The target is a HAD-IA family hydrolase from Betaproteobacteria.

Target sequence: MAKAFDLIVFDWDGTLMDSTAHIVHAIQAASRELGLPVPDKNRARHVIGLGLVDALRYACPELEPSHYQEMVAAYRHHYLAGDHAIELFDGVREGLAELRDSGVFLAIATGKSRVGLDRVLQETGIGEFFDATRTVDECHSKPHPSMLEQLTDQLGADVRRTLMVGDTTHDLQMANNA

Starting binder: ERYRVYIKPFSNGLSAVFPEGPDSIEVMFLVLFYLIYTGEPLERVEYDDEELERLKREVAEAKRRRR

Here is the predicted structure of the unmutated complex.
């Protein structure tokens, strides 16, 4: 019996890695450091999955463009200070291994930079499961469909036989725009 | 225990799967296996422990039919 799908595309943060609260904390801490209004939990959570600059622009509308680099640096400082305790969700490694054994392609579409994704793949040891990855610095950020289009093109997959796995409205919008 | 996994087909034919919360990751993988091996839509977006066990049996049965 043939499988109904050939490709599964995963988001990383909040989907494979239990990192949502940490990202929210880092955004809030960076806002506080720069004397900006601190976004509430819901506003900060909404931007997970976006590229970092777009996320900060949405979460911190009072942030002037001349200060984006300073805000990015502050965010990274607070994020990296505590990220060594962030782990994959329970069951992710085992589930990915079983999916690979089923013969479907596995891929990542993430709002992380290439450097950020490669770091977490090395730290978690699950990079070997994925046949392709796309990041925000290689594509337009979500909700733009370029990540999904590039992945399906690279792997020769039909979008009608592709599953997108995510946890944010941006993942929904990217899927809809593709 | 309640587990929530949202499944949404889009007009372009893509299907999306969204686990809600860390306890839904196991259910997410079961949903993925069900969709992959059966190709049938799931009409359930919230699972209790009894429904989770039913899903496990359906996935196991679907896997046994595979060559």
């Amino acid at each position: 019996m043939a499988k109904a799908f050939d490709l599964i595309v995963f988001d990383w943060d909040g989907t494979l890695m239990d990192s949502t609260a940490h990202i929210v904390h880092a955004i809030q801490a960076a806002s506080r450091e720069l004397g900006l209004p601190v976004p509430d939990k819901n506003r900060a959570r909404h931007v997970i999955g976006l590229g970092l600059v777009d996320a900060l622009r949405y979460a911190c509308p009072e942030l002037e463009p001349s200060h984006y680099q300073e805000m990015v640096a502050a965010y990274r400082h607070h994020y990296l200070a505590g990220d060594h305790a962030i782990e994959l969700f329970d069951g992710v490694r085992e589930g990915l291994a079983e999916l690979r054994d089923s013969g479907v392609f596995l891929a990542i579409a993430t709002g992380k930079s290439r450097v950020g994704l490669d770091r977490v793949l090395q730290e978690t040891g699950i990079g070997e499961f994925f046949d392709a990855t796309r990041t925000v610095d290689e594509c337009h950020s979500k909700p733009h469909p370029s990540m999904l289009e590039q992945l399906t093109d690279q792997l020769g997959a039909d979008v009608r036989r592709t599953l997108m796995v995510g946890d944010t409205t941006h993942d929904l919008q990217m899927a809809n725009n593709a | 225990e309640r587990y929530r996994v949202y499944i949404k087909p889009f007009s372009n034919g893509l299907s999306a799967v969204f686990p809600e919360g860390p306890d839904s990751i196991e259910v997410m993988f079961l949903v993925l296996f069900y969709l992959i091996y059966t190709g049938e839509p799931l009409e359930r977006v919230e699972y209790d422990d009894e429904e989770l066990e039913r899903l496990k049996r359906e996935v196991a049965e679907a896997k046994r039919r595979r060559r």

Every structure and binding outcome described here is a computational prediction, not a measurement.

## Trial 1: L14I

What does L14I do to the starting binder, our first baseline, whose strand residue Leu14 packs against the target's Val159, Thr162 and Ala175?

Computed binding goes down. Ile14 meets the target's Phe5 and Leu163 instead, and forms a backbone hydrogen bond with Met164. Branching next to the backbone may fit leucine's site poorly and reseat the strand.

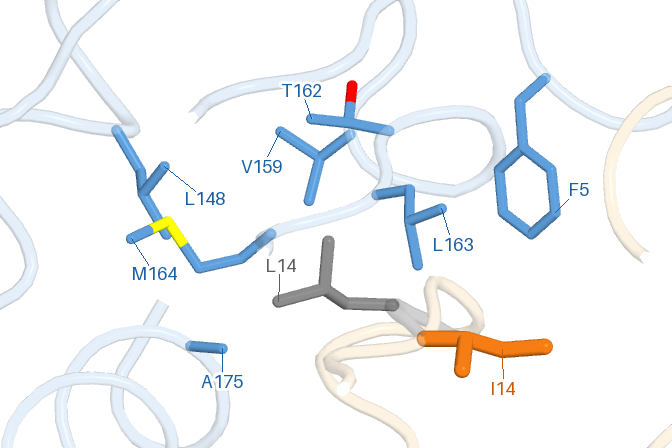
L14I near target Phe5, Val159, Leu163 and Ala175, with the old side chain gray, the new one orange and target residues blue. Dashes in these pictures mark polar contacts in a single prediction; the text follows the consensus of the predictions, so the two can differ.

## Trial 2: L14G and I36F

What if L14G removes that leucine side chain while I36F replaces a helix residue touching the target's Lys3, Phe5, Ile8 and Val104?

The result is expected to be a much weaker binder, and no reliable binding arrangement emerges. Glycine gives up hydrophobic packing and phenylalanine may crowd its site; either could be responsible.

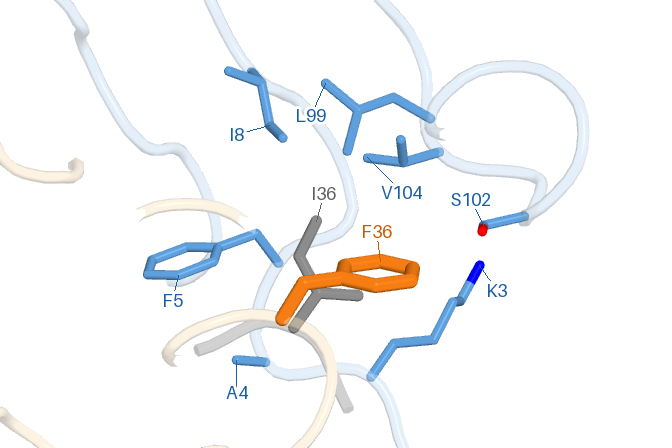
I36F near target Lys3, Phe5, Ile8 and Val104.

## Trial 3: N12F and R66V

The binder's Asn12 hydrogen-bonds to the target backbone at Ala175 and Ala178, and its Arg66 does so at Ser102, near the like-charged Lys3. How do N12F and R66V fare?

Together they are predicted to impair binding. Neither new residue keeps a steady contact, the binder shifts, and its strand loses its hold on the target's Val159 and Thr162. Nonpolar side chains cannot replace those hydrogen bonds, which may explain the decline.

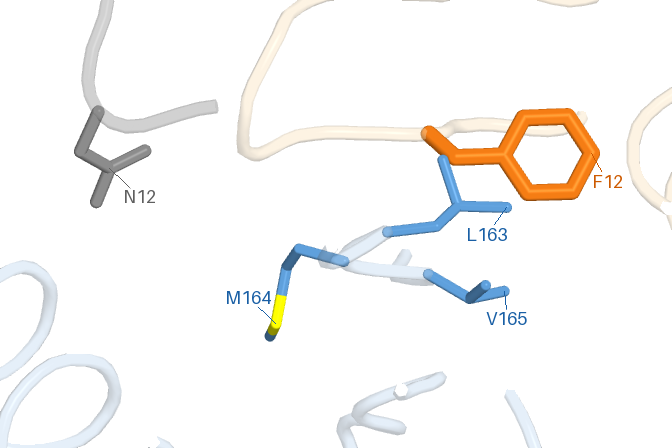
N12F near target Leu163, Met164 and Val165, with the old binder overlaid on the new pose.

## Trial 4: L14V and P22Y

What happens when L14V shortens the strand leucine and P22Y replaces a helix proline resting on the target's Phe89?

Computed binding drops. The binder moves, and neither new side chain finds a lasting partner. Valine branches early, as isoleucine does, and may share its difficulty, though the bulky tyrosine could also be the cause.

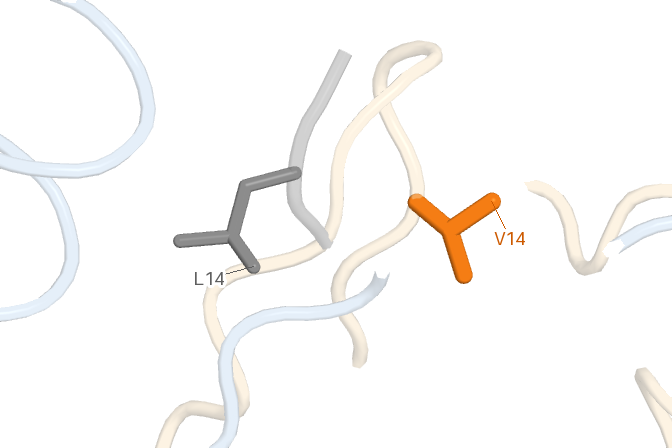
L14V, with the old binder overlaid on the new pose and no target residue close enough to draw.

## Trial 5: K8D and F10R

On the binder's first strand, Lys8 grazes the target's Leu172, while Phe10 packs against Leu172, Ala175 and Asn176. What comes of K8D with F10R?

The pair is predicted to diminish binding sharply, leaving no dependable model of the complex. Trading an aromatic ring for a charge on a largely nonpolar patch is plausibly costly, but the aspartate's share is unknown.

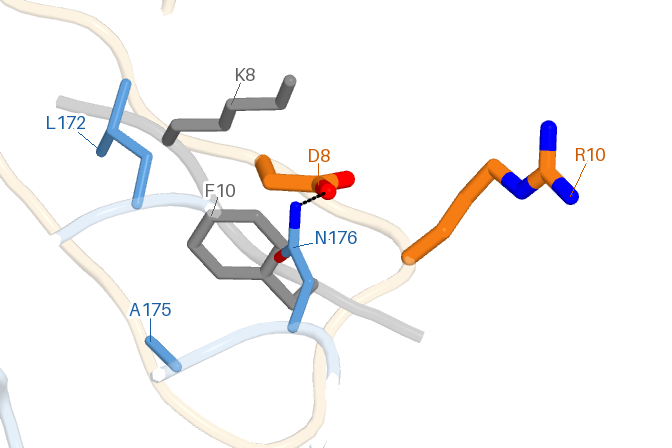
F10R and K8D near target Leu172, Ala175 and Asn176.

## Trial 6: N12Q

How does N12Q, which lengthens the loop asparagine by one carbon, affect its hydrogen bonds to the target's Ala175 and Ala178?

This variant is expected to be a weaker binder. Gln12 loses those bonds and leans on the target's Arg160, while the adjoining binder strand exchanges contacts at Thr162 for new ones at Met164. The site seems to need asparagine's reach as well as its polarity.

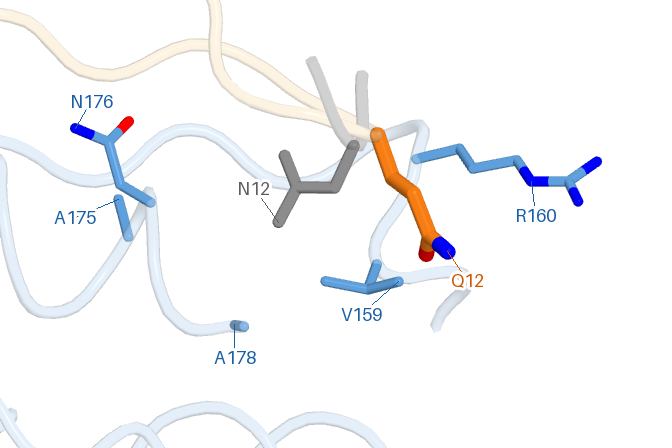
N12Q near target Arg160, Ala175 and Ala178.

## Trial 7: E26R

Glu26, on the binder's first helix, has no steady target contact. What does reversing its charge with E26R do?

Computed binding goes up greatly, and the mutation joins the baseline. Arg26 forms a salt bridge with the target's Asp90 and packs against Gly91, while the binder's Phe29 gains contacts with the target's Phe10 and Leu96. A long, positive side chain likely suits this acidic loop and helps seat the helix.

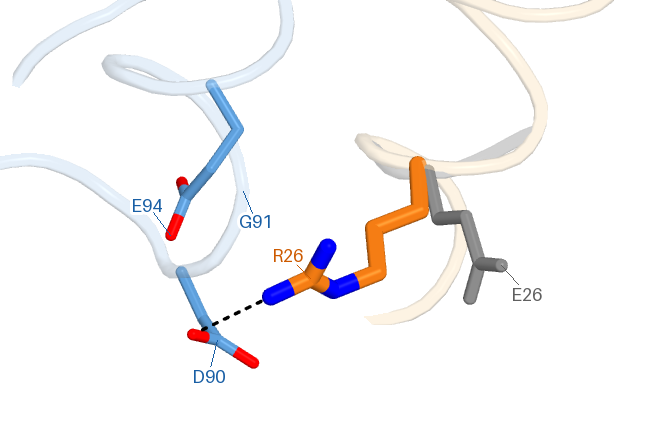
E26R near target Asp90, Gly91 and Glu94.

## Trial 8: L32I

Farther along that helix, Leu32 packs against the target's Phe10 and Val165. What is the effect of swapping it for its isomer, L32I?

Predicted binding falls steeply. Ile32 keeps both partners and adds Leu99 and Leu163, so its own contacts do not explain the loss. Isoleucine is less favorable in helices and may disturb the fit; elsewhere, the binder's Leu14 loses a contact with the target's Leu148.

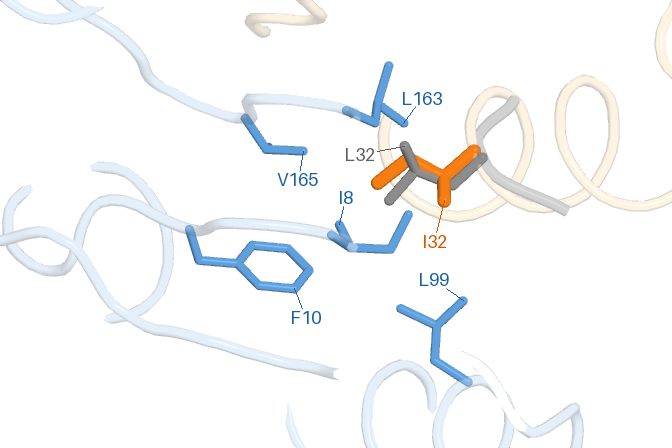
L32I near target Phe10, Leu99, Leu163 and Val165.

## Trial 9: R26E and R66H

What follows when R26E replaces the arginine paired with the target's Asp90, and R66H replaces one that now just brushes Met1 and Lys3?

The design is expected to be a far weaker binder. Glu26 has no stable partner, His66 packs against the target's Met1, and the binder's first helix loses several contacts. Since E26R helps on its own, undoing it probably accounts for much of the drop.

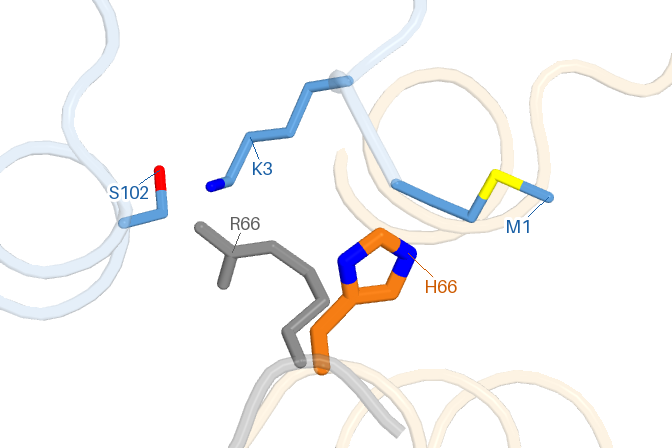
R66H near target Met1, Lys3 and Ser102.

## Trial 10: P22F and R67F

The binder's Pro22 lies against the target's Phe89, and its terminal Arg67 touches nothing consistently. What do P22F and R67F bring?

They are predicted to impair binding severely. Neither ring settles on the target, and the binder's Arg26 loses its packing on Gly91. As with tyrosine, a large ring may be a poor substitute for compact proline, although neither is tested alone.

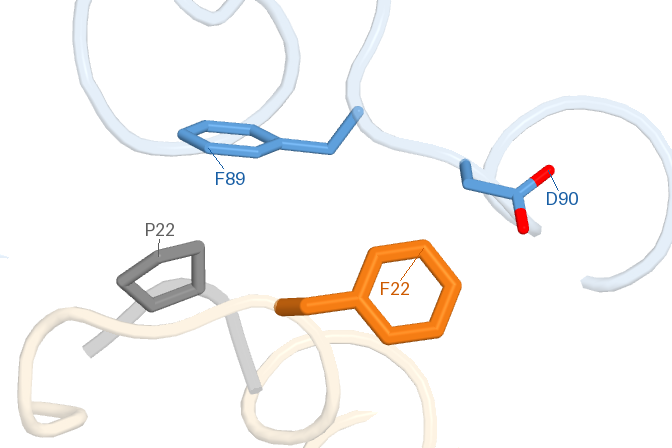
P22F near target Phe89 and Asp90.

## Trial 11: F10D and G13L

What if F10D replaces the binder ring lying on the target's Ala175 and Asn176, while G13L adds bulk to a glycine that skims Val159 and Arg160?

Computed binding goes down a long way. Asp10 makes no lasting contact, and the binder shifts. Leu13 takes over the site lined by the target's Leu148, Val159, Thr162 and Ala175, as the binder's Leu14 turns to Phe5. Both the lost ring and the displaced strand could contribute.

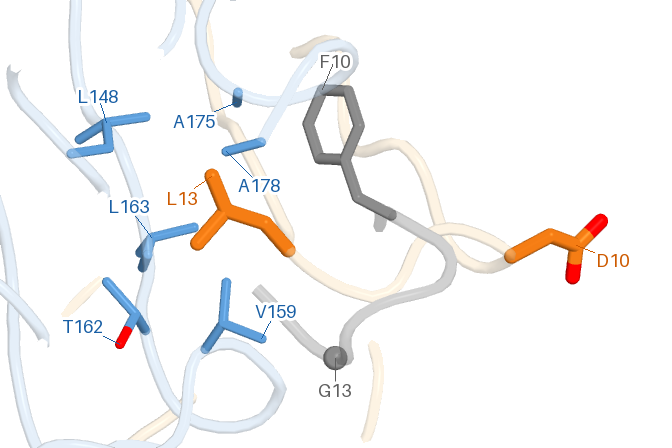
G13L and F10D near target Leu148, Val159, Thr162 and Ala175, with the old binder overlaid on the new pose.

## Trial 12: S15V and F29I

The binder's Ser15 pairs with the target's Met164 through the backbone, and its Phe29 packs among Phe10, Val92, Gly95, Leu96 and Leu99. Where do S15V and F29I lead?

Together they are predicted to diminish binding greatly. Val15 keeps the pairing and adds contacts with the target's Phe5, Thr162 and Leu163, but Ile29 reaches only Gly95. An underfilled hydrophobic pocket is the likelier cause, though the mutations are not separated.

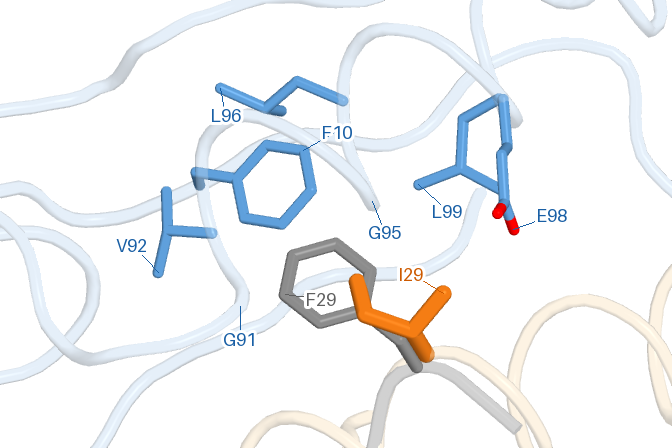
F29I near target Phe10, Val92, Gly95, Leu96 and Leu99.

## Trial 13: L14M and F33L

The binder's Leu14 sits among the target's Leu148, Val159, Thr162 and Ala175, and its Phe33 rests on Glu98 and Leu99. What about L14M with F33L?

The pair is predicted to improve binding, and both mutations enter the baseline alongside E26R. Each new residue keeps the old partners, while the binder's Asn12 gains a hydrogen bond to Ala175 and its Leu32 picks up Leu99. Flexible methionine and smaller leucine may settle in more easily, but neither can be credited alone.

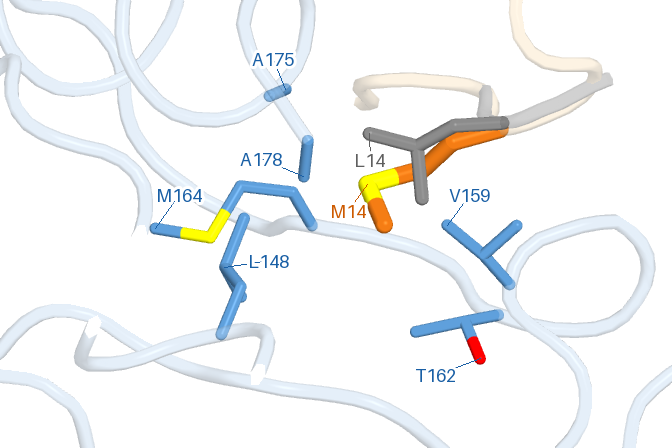
L14M near target Leu148, Val159, Thr162 and Ala175.

## Trial 14: A16F

Ala16, in the binder strand that pairs with the target, only lightly contacts Met164 and Leu172. What does enlarging it with A16F do?

Computed binding declines markedly. Phe16 finds no steady contact, and the binder's Phe18 and Arg26 lose their packing on the target's Gly166 and Gly91, respectively. There may be too little room for a ring here.

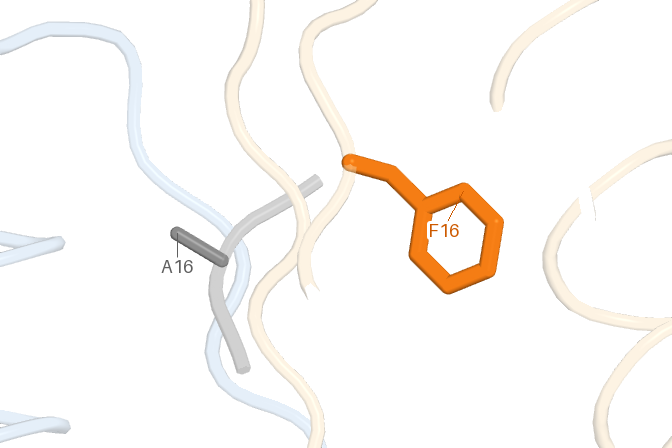
A16F, with the old binder overlaid on the new pose and no target residue close enough to draw.

## Trial 15: I25V and K63D

The binder's Ile25 packs against the target's Phe89, and Lys63, on its second helix, forms a salt bridge with Glu98. How do I25V and K63D turn out?

A much weaker binder is expected. Val25 still touches Phe89, but Asp63 has no partner. Losing the salt bridge and placing a negative charge near glutamate is a plausible explanation, though the smaller valine may also matter.

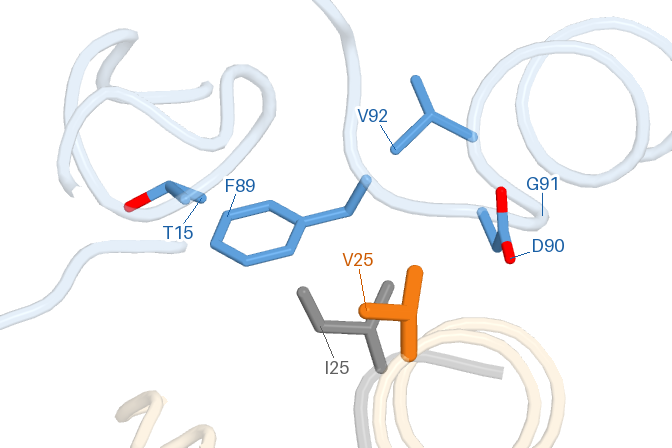
I25V near target Phe89, Asp90 and Val92.

## What does this target want from a binder?

The best design carries E26R, L14M and F33L, and is expected to be a much stronger binder than the starting one.

Final binder: ERYRVYIKPFSNGMSAVFPEGPDSIRVMFLVLLYLIYTGEPLERVEYDDEELERLKREVAEAKRRRR

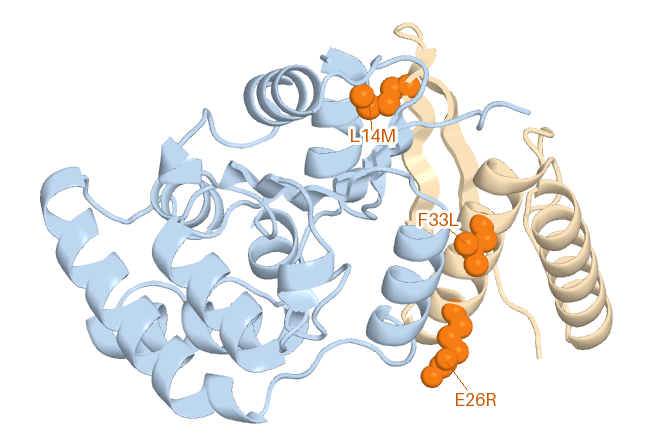
The final complex, with the target pale blue, the binder pale orange and side chains that differ from the start as orange spheres.

The predictions favor a binder strand whose Ser15 and Val17 pair through the backbone with the target's Met164 and Gly166. Around that pairing, they favor aromatic rings at binder positions 10 and 18 against the target's Leu172, asparagine at 12 for backbone hydrogen bonds, and small residues at 13 and 16. Methionine or leucine at 14 suits the site by the target's Val159 and Ala175.

On the binder's first helix, the models favor Pro22 and Ile25 against the target's Phe89, a large ring at 29, and leucines at 32 and 33 by the target's Leu99, with Met28, Leu35 and Ile36 extending the hydrophobic face. Positive side chains at binder positions 26 and 63 suit the target's acidic Asp90 and Glu98. Arg26 is the clearest single gain, although in the final model its steady contact is packing on Gly91 rather than the salt bridge.

The predictions argue against isoleucine at binder positions 14 and 32, glutamine at 12, phenylalanine at 16 and glutamate at 26. Less certainly, since these come paired with other mutations, they disfavor a charge at 10, a ring at 22, a smaller residue at 29 and an acid at 63.